# A nanobody against a helix-turn-helix regulator

The target is a helix-turn-helix transcriptional regulator from Gammaproteobacteria, possibly one domain of a larger protein. Its site spans helices and adjoining loops, mixing charged and aliphatic side chains with exposed backbone.

Target sequence: MDTAAFRKKLGHRIKVRRVELDLKQEELGAVIGVPQSQISEWEIGRRALKIEQAMDIARGLKTTVAYLVGESENRAG

The binder is a 124-residue nanobody, numbered sequentially rather than by an antibody scheme.

Starting sequence: QVQLQESGGGLVQAGGSLRLSCAASGRTSSRFSSGWFRQAPGKEREFVAAVSWNGGNTYYADSVKGRFTISRDNAKNTVFLQMNSLKPEDTAVYYCAGRDLSRPGSGYDAADYWGKGTQVTVSS

In silico complex, binder last:
Amino acid sequence: MDTAAFRKKLGHRIKVRRVELDLKQEELGAVIGVPQSQISEWEIGRRALKIEQAMDIARGLKTTVAYLVGESENRAG
Amino acid sequence: QVQLQESGGGLVQAGGSLRLSCAASGRTSSRFSSGWFRQAPGKEREFVAAVSWNGGNTYYADSVKGRFTISRDNAKNTVFLQMNSLKPEDTAVYYCAGRDLSRPGSGYDAADYWGKGTQVTVSS
Repeated sequence: MDTAAFRKKLGHRIKVRRVELDLKQEELGAVIGVPQSQISEWEIGRRALKIEQAMDIARGLKTTVAYLVGESENRAG
Repeated sequence: QVQLQESGGGLVQAGGSLRLSCAASGRTSSRFSSGWFRQAPGKEREFVAAVSWNGGNTYYADSVKGRFTISRDNAKNTVFLQMNSLKPEDTAVYYCAGRDLSRPGSGYDAADYWGKGTQVTVSS
């Protein structure tokens, strides 16, 4: 899987969990301490994630880094 | 265990102001984010405002932008919601909510902790 395809898959998983928690992008941003635009860019695959950001996102979405990167299908933690 | 206690609700005339407080007690972490939700009778609970654990980011629902201000007193583990230019549509029970980002979570609830709520009634 190339880098662009990986980012889009990860971004989609962020969106799926956010919607399952009934969170808007701005609300997730408030939870983890980033602007809404950064959430949007991650969800559409336009911004790379650092490993520490993946941890913050996973915690904010009550899931795991393994789910977000496609190594687990257990999305609810 | 964290407990959240709201205070400052009451009856106020349209155009007035009210300040809500949410005190957190128990073992809070350095990565504890806080926010406010509200629920009017017969409606679903809706997001109002949130402040990040470090106090650097605040976010507001469109319906309250420019009228409400959320703030945090780090020393007191307390979050405030200053509500100005209140409208009858703001009438609701206001709930404080908390998220602990120092550890993994699970499930489908957007928050880890909820207060019992405080009633805000705005009369015309």

Every structure and every effect on binding described here is computed, not measured. Each mutant is built on the running best and compared with it.

## Mutant 1: S102N/A110L

Binder Ser102 and Ala110 lie in CDR3 and have no assignable contacts, because the starting nanobody cannot be placed reliably on the target. The swaps are predicted to be deleterious. Placement remains uncertain, leaving no structural explanation.

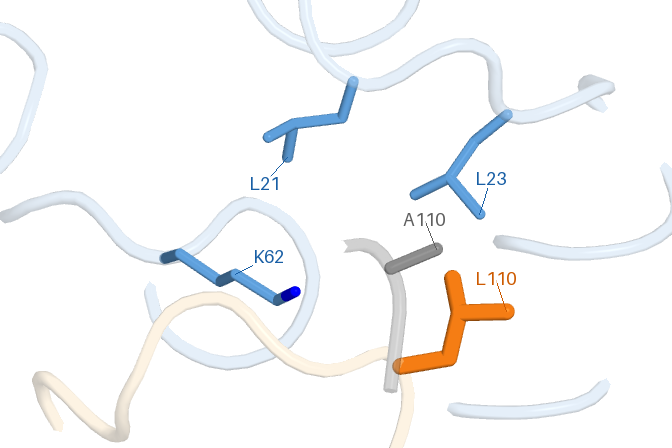
A110L near target Leu21, Leu23 and Lys62, with the old side chain gray, the new one orange and target residues blue. The close-ups each come from a single predicted structure, whose polar contacts are dashed; some don't hold up in repeat predictions, and the text doesn't count them.

## Mutant 2: N54D/A110L

Here the leucine swap accompanies a negative charge at binder Asn54 in CDR2, whose partners are likewise unknown. The predicted effect is deleterious, and again no dependable complex emerges.

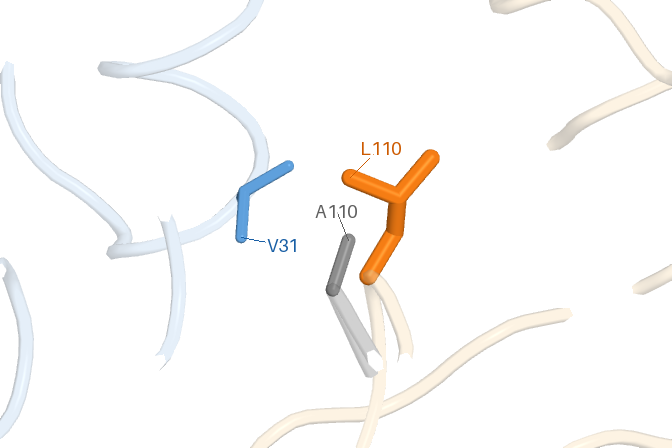
A110L near target Val31, with the old binder laid onto the new pose.

## Mutant 3: D109S/A110L

Binder Asp109, also without defined contacts, loses its charge while its CDR3 neighbor becomes leucine. This pair is predicted to be deleterious, with the binding mode unresolved. Leu110 is common to the mutants so far, but none isolates it.

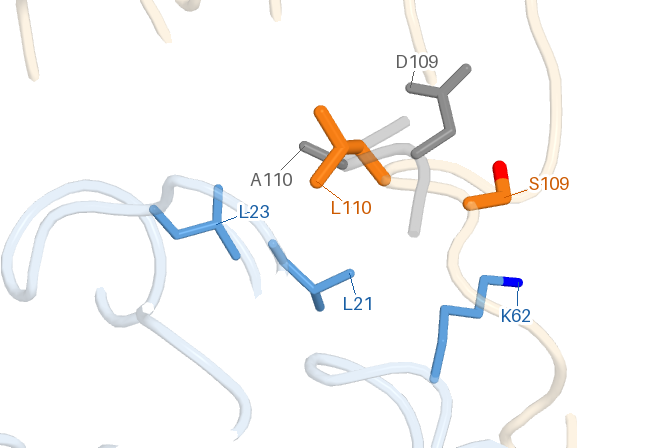
D109S/A110L near target Leu21, Leu23 and Lys62.

## Mutant 4: R99I/P104Q

In CDR3, binder Arg99 becomes hydrophobic and Pro104 becomes flexible and polar; neither has established partners. The combination is predicted to be beneficial and becomes the running best.

A credible complex now appears, with Ile99 against target Val31 and Gln104 grazing target Arg59, Thr63 and Thr64. Isoleucine plausibly suits a valine neighbor better than a charged arginine does, although this mutant cannot separate the swaps.

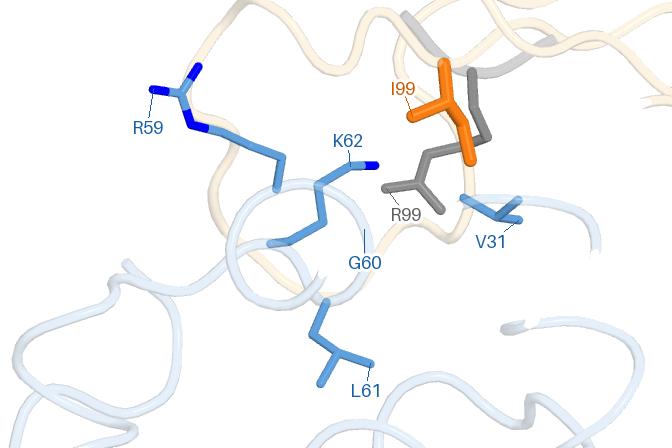
R99I with target Val31, Arg59, Gly60, Leu61 and Lys62.

## Mutant 5: S52H/Y59S

In CDR2, binder Ser52 skims target Ala30 and Gly33. Binder Tyr59 rests on target Glu26 and Glu27, hydrogen-bonding to the latter. Predicted to be beneficial, both swaps are carried forward.

His52 forms a main-chain hydrogen bond with target Ala30, bonds to the Ile32 backbone and lies against Ile32 and Gly33. Ser59 still touches Glu26. Elsewhere, binder Lys65 gains a salt bridge to Glu26, and binder Leu101 a backbone hydrogen bond to target Arg59. The nanobody seems to settle more closely onto the site.

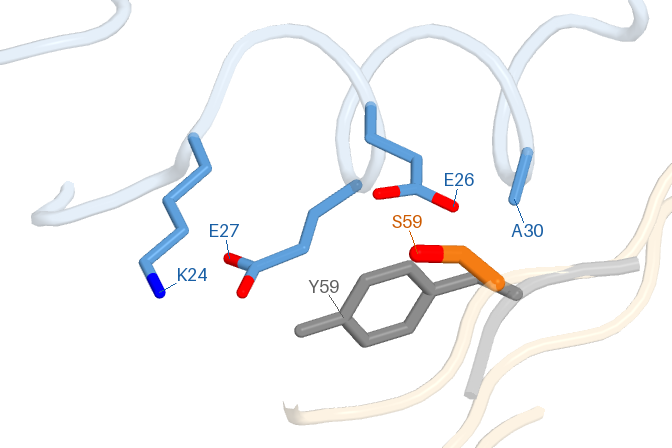
Y59S with target Lys24, Glu26, Glu27 and Ala30.

## Mutant 6: S59Y/S102D

Binder Ser59, touching target Glu26, returns to tyrosine, while binder Ser102, at the edge of target Arg59, becomes acidic. The prediction is strongly deleterious. The complex loses its defined arrangement, so any pairing of aspartate with arginine cannot be judged, nor either swap blamed alone.

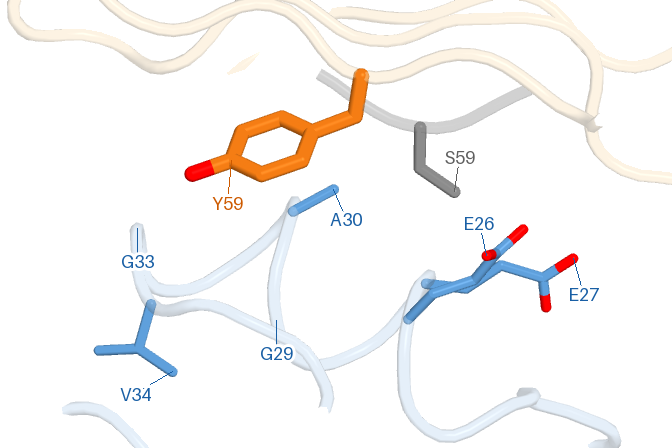
S59Y with target Glu26, Glu27, Gly29, Ala30, Gly33 and Val34.

## Mutant 7: H52S

This swap removes the binder imidazole beside target Ile32 and Gly33, at a position also bonded to Ala30. It is predicted to be neutral, and histidine stays.

Ser52 keeps the main-chain bond to Ala30, and binder Ser59 adds contact with target Glu27. The ring therefore appears dispensable, which points to Y59S as the main source of the gain in mutant 5.

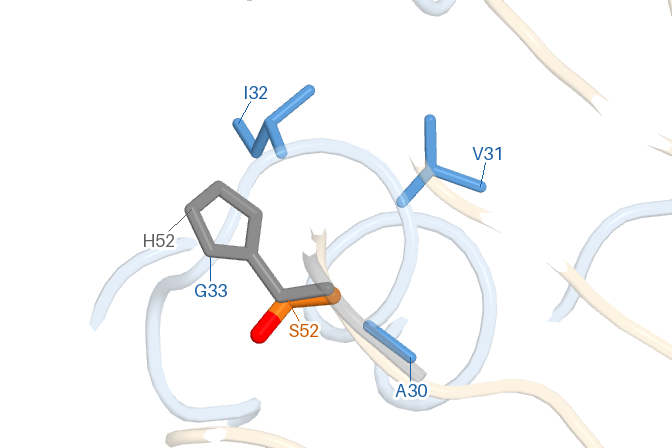
H52S with target Ala30, Val31, Ile32 and Gly33.

## Mutant 8: H52K

Lysine now replaces the same binder histidine along target Ala30, Ile32 and Gly33. A large deleterious effect is predicted, and the nanobody can no longer be positioned with confidence. Since serine and histidine both fit, a long, charged chain may be hard to accommodate against this uncharged stretch.

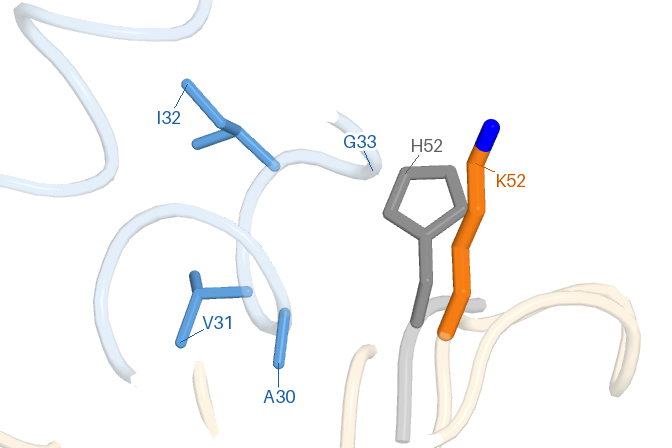
H52K with target Ala30, Val31, Ile32 and Gly33.

## Mutant 9: Q104P

Binder Gln104, in light contact with target Arg59, Thr63 and Thr64, reverts to proline. The reversal is predicted to be beneficial and joins the running best.

Pro104 only brushes Arg59, but binder Asp112 now lies against target Lys62. Proline may help by restraining CDR3 in a suitable shape. In hindsight, R99I probably supplied the gain in mutant 4.

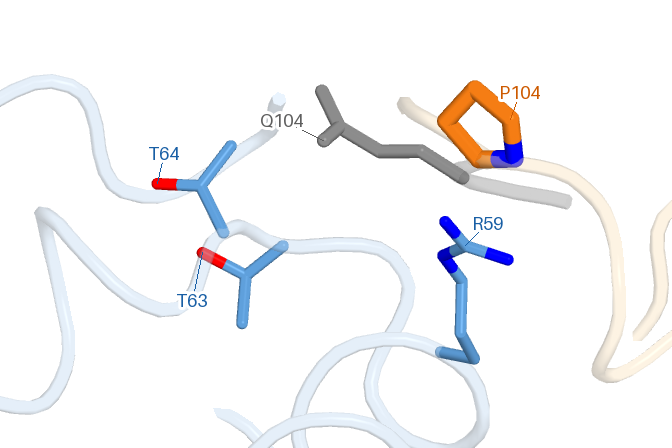
Q104P with target Arg59, Thr63 and Thr64.

## Mutant 10: A110L

Binder Ala110 makes glancing contact with target Leu21, Leu23 and Lys62. Enlarging it to leucine is predicted to be severely deleterious. No reliable docking survives, so the cause is uncertain, but nearby target leucines evidently do not guarantee room for another.

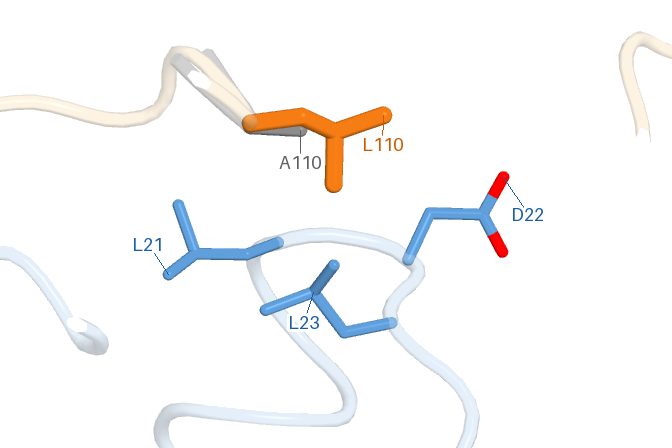
A110L with target Leu21, Asp22 and Leu23.

## Mutant 11: H52S/A110G

Both binder residues shrink: His52 beside target Ala30, Ile32 and Gly33, and Ala110 near target Leu21, Leu23 and Lys62. Together the swaps are predicted to be highly deleterious.

Ser52 stays bonded to Ala30, while Gly110 grazes only Lys62. Binder Asn57 gains a bond to the target Val34 backbone, but the Lys65 salt bridge to target Glu26 disappears, as do contacts from binder Leu101 and Ser102 to target Arg59. Because H52S was neutral earlier, suspicion falls on glycine loosening CDR3, though it is not tested alone.

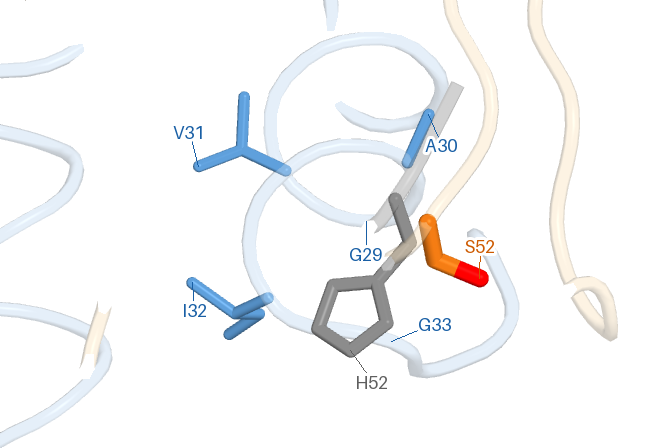
H52S with target Gly29, Ala30, Val31, Ile32 and Gly33.

## Mutant 12: I99V/A110W

Binder Ile99, against target Val31, is shortened, and Ala110, near target Leu21, Leu23 and Lys62, takes a large aromatic ring. The result is predicted to be deleterious.

Val99 still meets Val31, and Trp110 reaches target Leu23 and Val31. However, binder Asp109 and Ala111 lose their backbone bonds to Lys62, and Asp112 loses contact with it. The new packing may pull the loop away from that lysine, although I99V could also contribute.

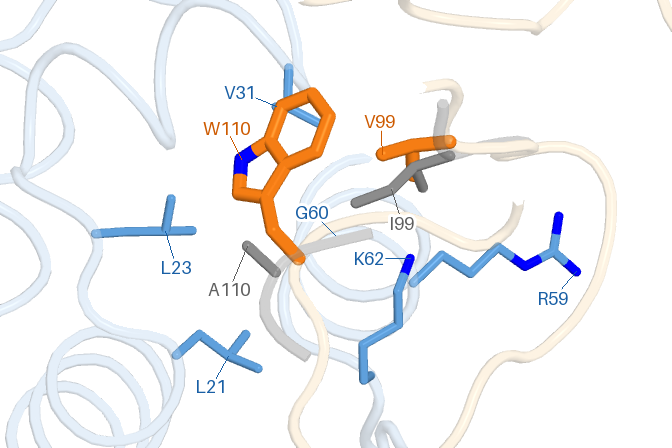
I99V/A110W with target Leu21, Leu23, Val31, Arg59, Gly60 and Lys62.

## Mutant 13: S102N

In the running best, binder Ser102 hydrogen-bonds through its backbone to target Arg59. Asparagine here is predicted to be beneficial and is kept.

Asn102 itself makes only marginal contact with Arg59, and the backbone bond passes to binder Arg103. A local adjustment of the loop is a likelier explanation than direct recognition by the amide.

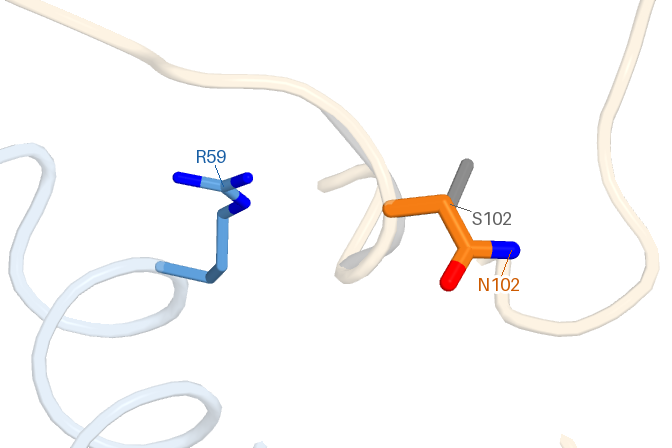
S102N with target Arg59.

## Mutant 14: S59Y

Binder Ser59, resting on target Glu26, becomes tyrosine with no accompanying swap. The predicted effect is strongly deleterious.

The ring lies on target Gly29 and Ala30, and Tyr59 bonds to the Val34 backbone. Meanwhile, binder His52 loses its main-chain bond to Ala30 and binder Lys65 its salt bridge to Glu26. Tyrosine's bulk apparently displaces interactions worth more than those it adds.

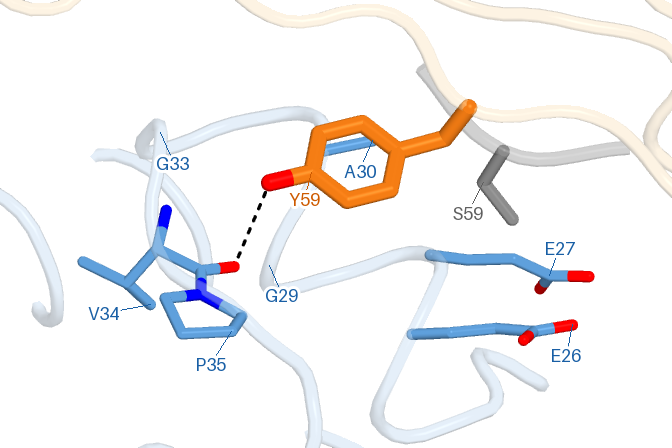
S59Y with target Glu26, Glu27, Gly29, Ala30, Gly33, Val34 and Pro35.

## Mutant 15: S59Y/A110L

Larger residues replace binder Ser59, at target Glu26, and Ala110, near target Leu21, Leu23 and Lys62. This pairing is predicted to be severely deleterious. The binding mode becomes indeterminate, consistent with each swap's separate cost.

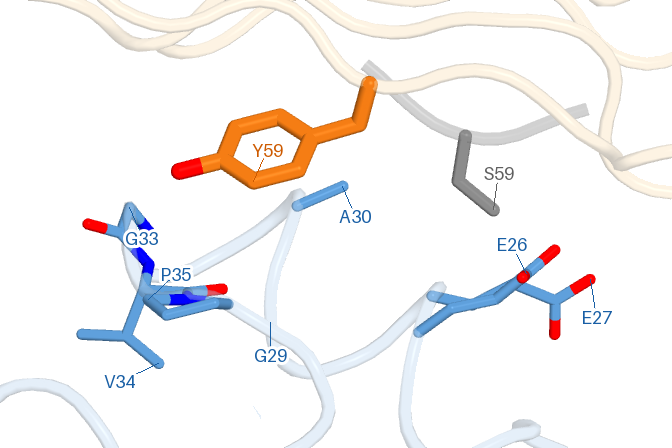
S59Y with target Glu26, Glu27, Gly29, Ala30, Gly33, Val34 and Pro35.

## Mutant 16: A110L

With Asn102 now present, leucine again replaces binder Ala110 at the margin of target Leu21, Leu23 and Lys62. A large deleterious effect is predicted. The complex is once more poorly defined, suggesting that the adjusted loop accommodates leucine no better.

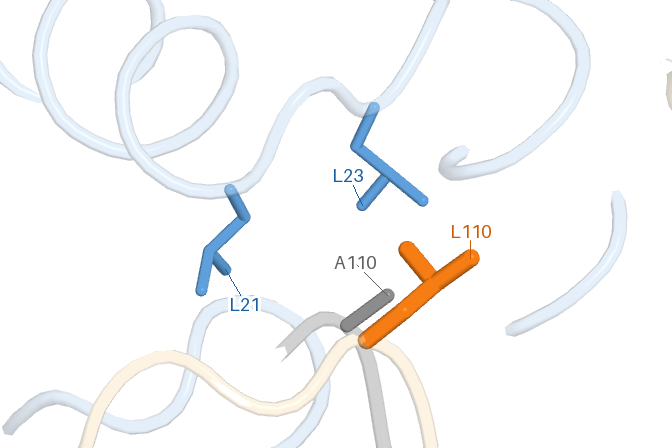
A110L with target Leu21 and Leu23.

## Mutant 17: S59Y/D109S

Binder Ser59 touches target Glu26, and binder Asp109 bonds through its backbone to target Lys62. Swapping them for tyrosine and serine is predicted to be strongly deleterious.

Ser109 preserves the backbone bond, while Tyr59 sits on target Ala30. The binder loses the His52 main-chain bond to Ala30, the Lys65 salt bridge to Glu26 and the Asn57 contact with target Gly33. The resemblance to mutant 14 implicates tyrosine.

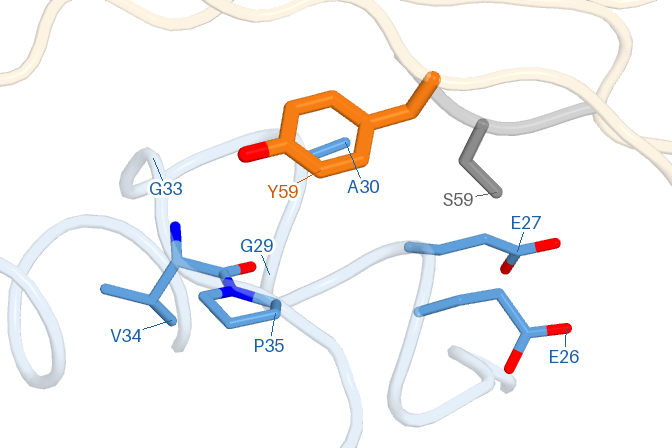
S59Y with target Glu26, Glu27, Gly29, Ala30, Gly33, Val34 and Pro35.

## The resulting design

The overall best is mutant 13, carrying S52H/Y59S/R99I/S102N. Its predicted binding is far better than that of the starting nanobody, although the modelled interface is only moderately certain.

Final sequence: QVQLQESGGGLVQAGGSLRLSCAASGRTSSRFSSGWFRQAPGKEREFVAAVHWNGGNTSYADSVKGRFTISRDNAKNTVFLQMNSLKPEDTAVYYCAGIDLNRPGSGYDAADYWGKGTQVTVSS

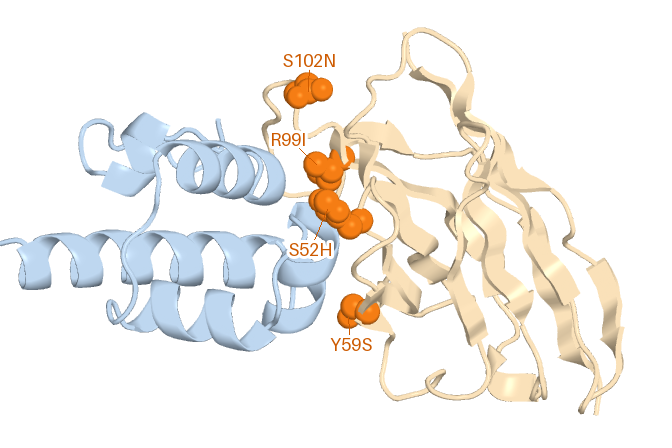
The final complex, with the target pale blue, the binder pale orange and side chains that differ from the start as orange spheres.

## What this target wants

The predictions favor an aliphatic residue, here isoleucine, at binder position 99 against target Val31 and Lys62. They also favor a CDR3 whose backbone can hydrogen-bond to target Arg59 and Lys62, apparently supported by Asn102, Pro104 and Ala110. Binder Leu101 packing on target Ile32 and Arg59 adds to the modelled interface, as do salt bridges from binder Asp112 to target Lys62 and binder Arg31 to target Asp56, though these residues are never varied.

In CDR2, the predictions favor histidine or serine at position 52, bonded to the target Ala30 backbone, and a small serine at 59, which seems to let framework Lys65 reach target Glu26. They disfavor lysine at 52, tyrosine at 59 and leucine at 110, where glycine and tryptophan are also suspect. Extra side-chain contact appears to be a poor trade when it costs the backbone bonds and salt bridges that hold the nanobody in place.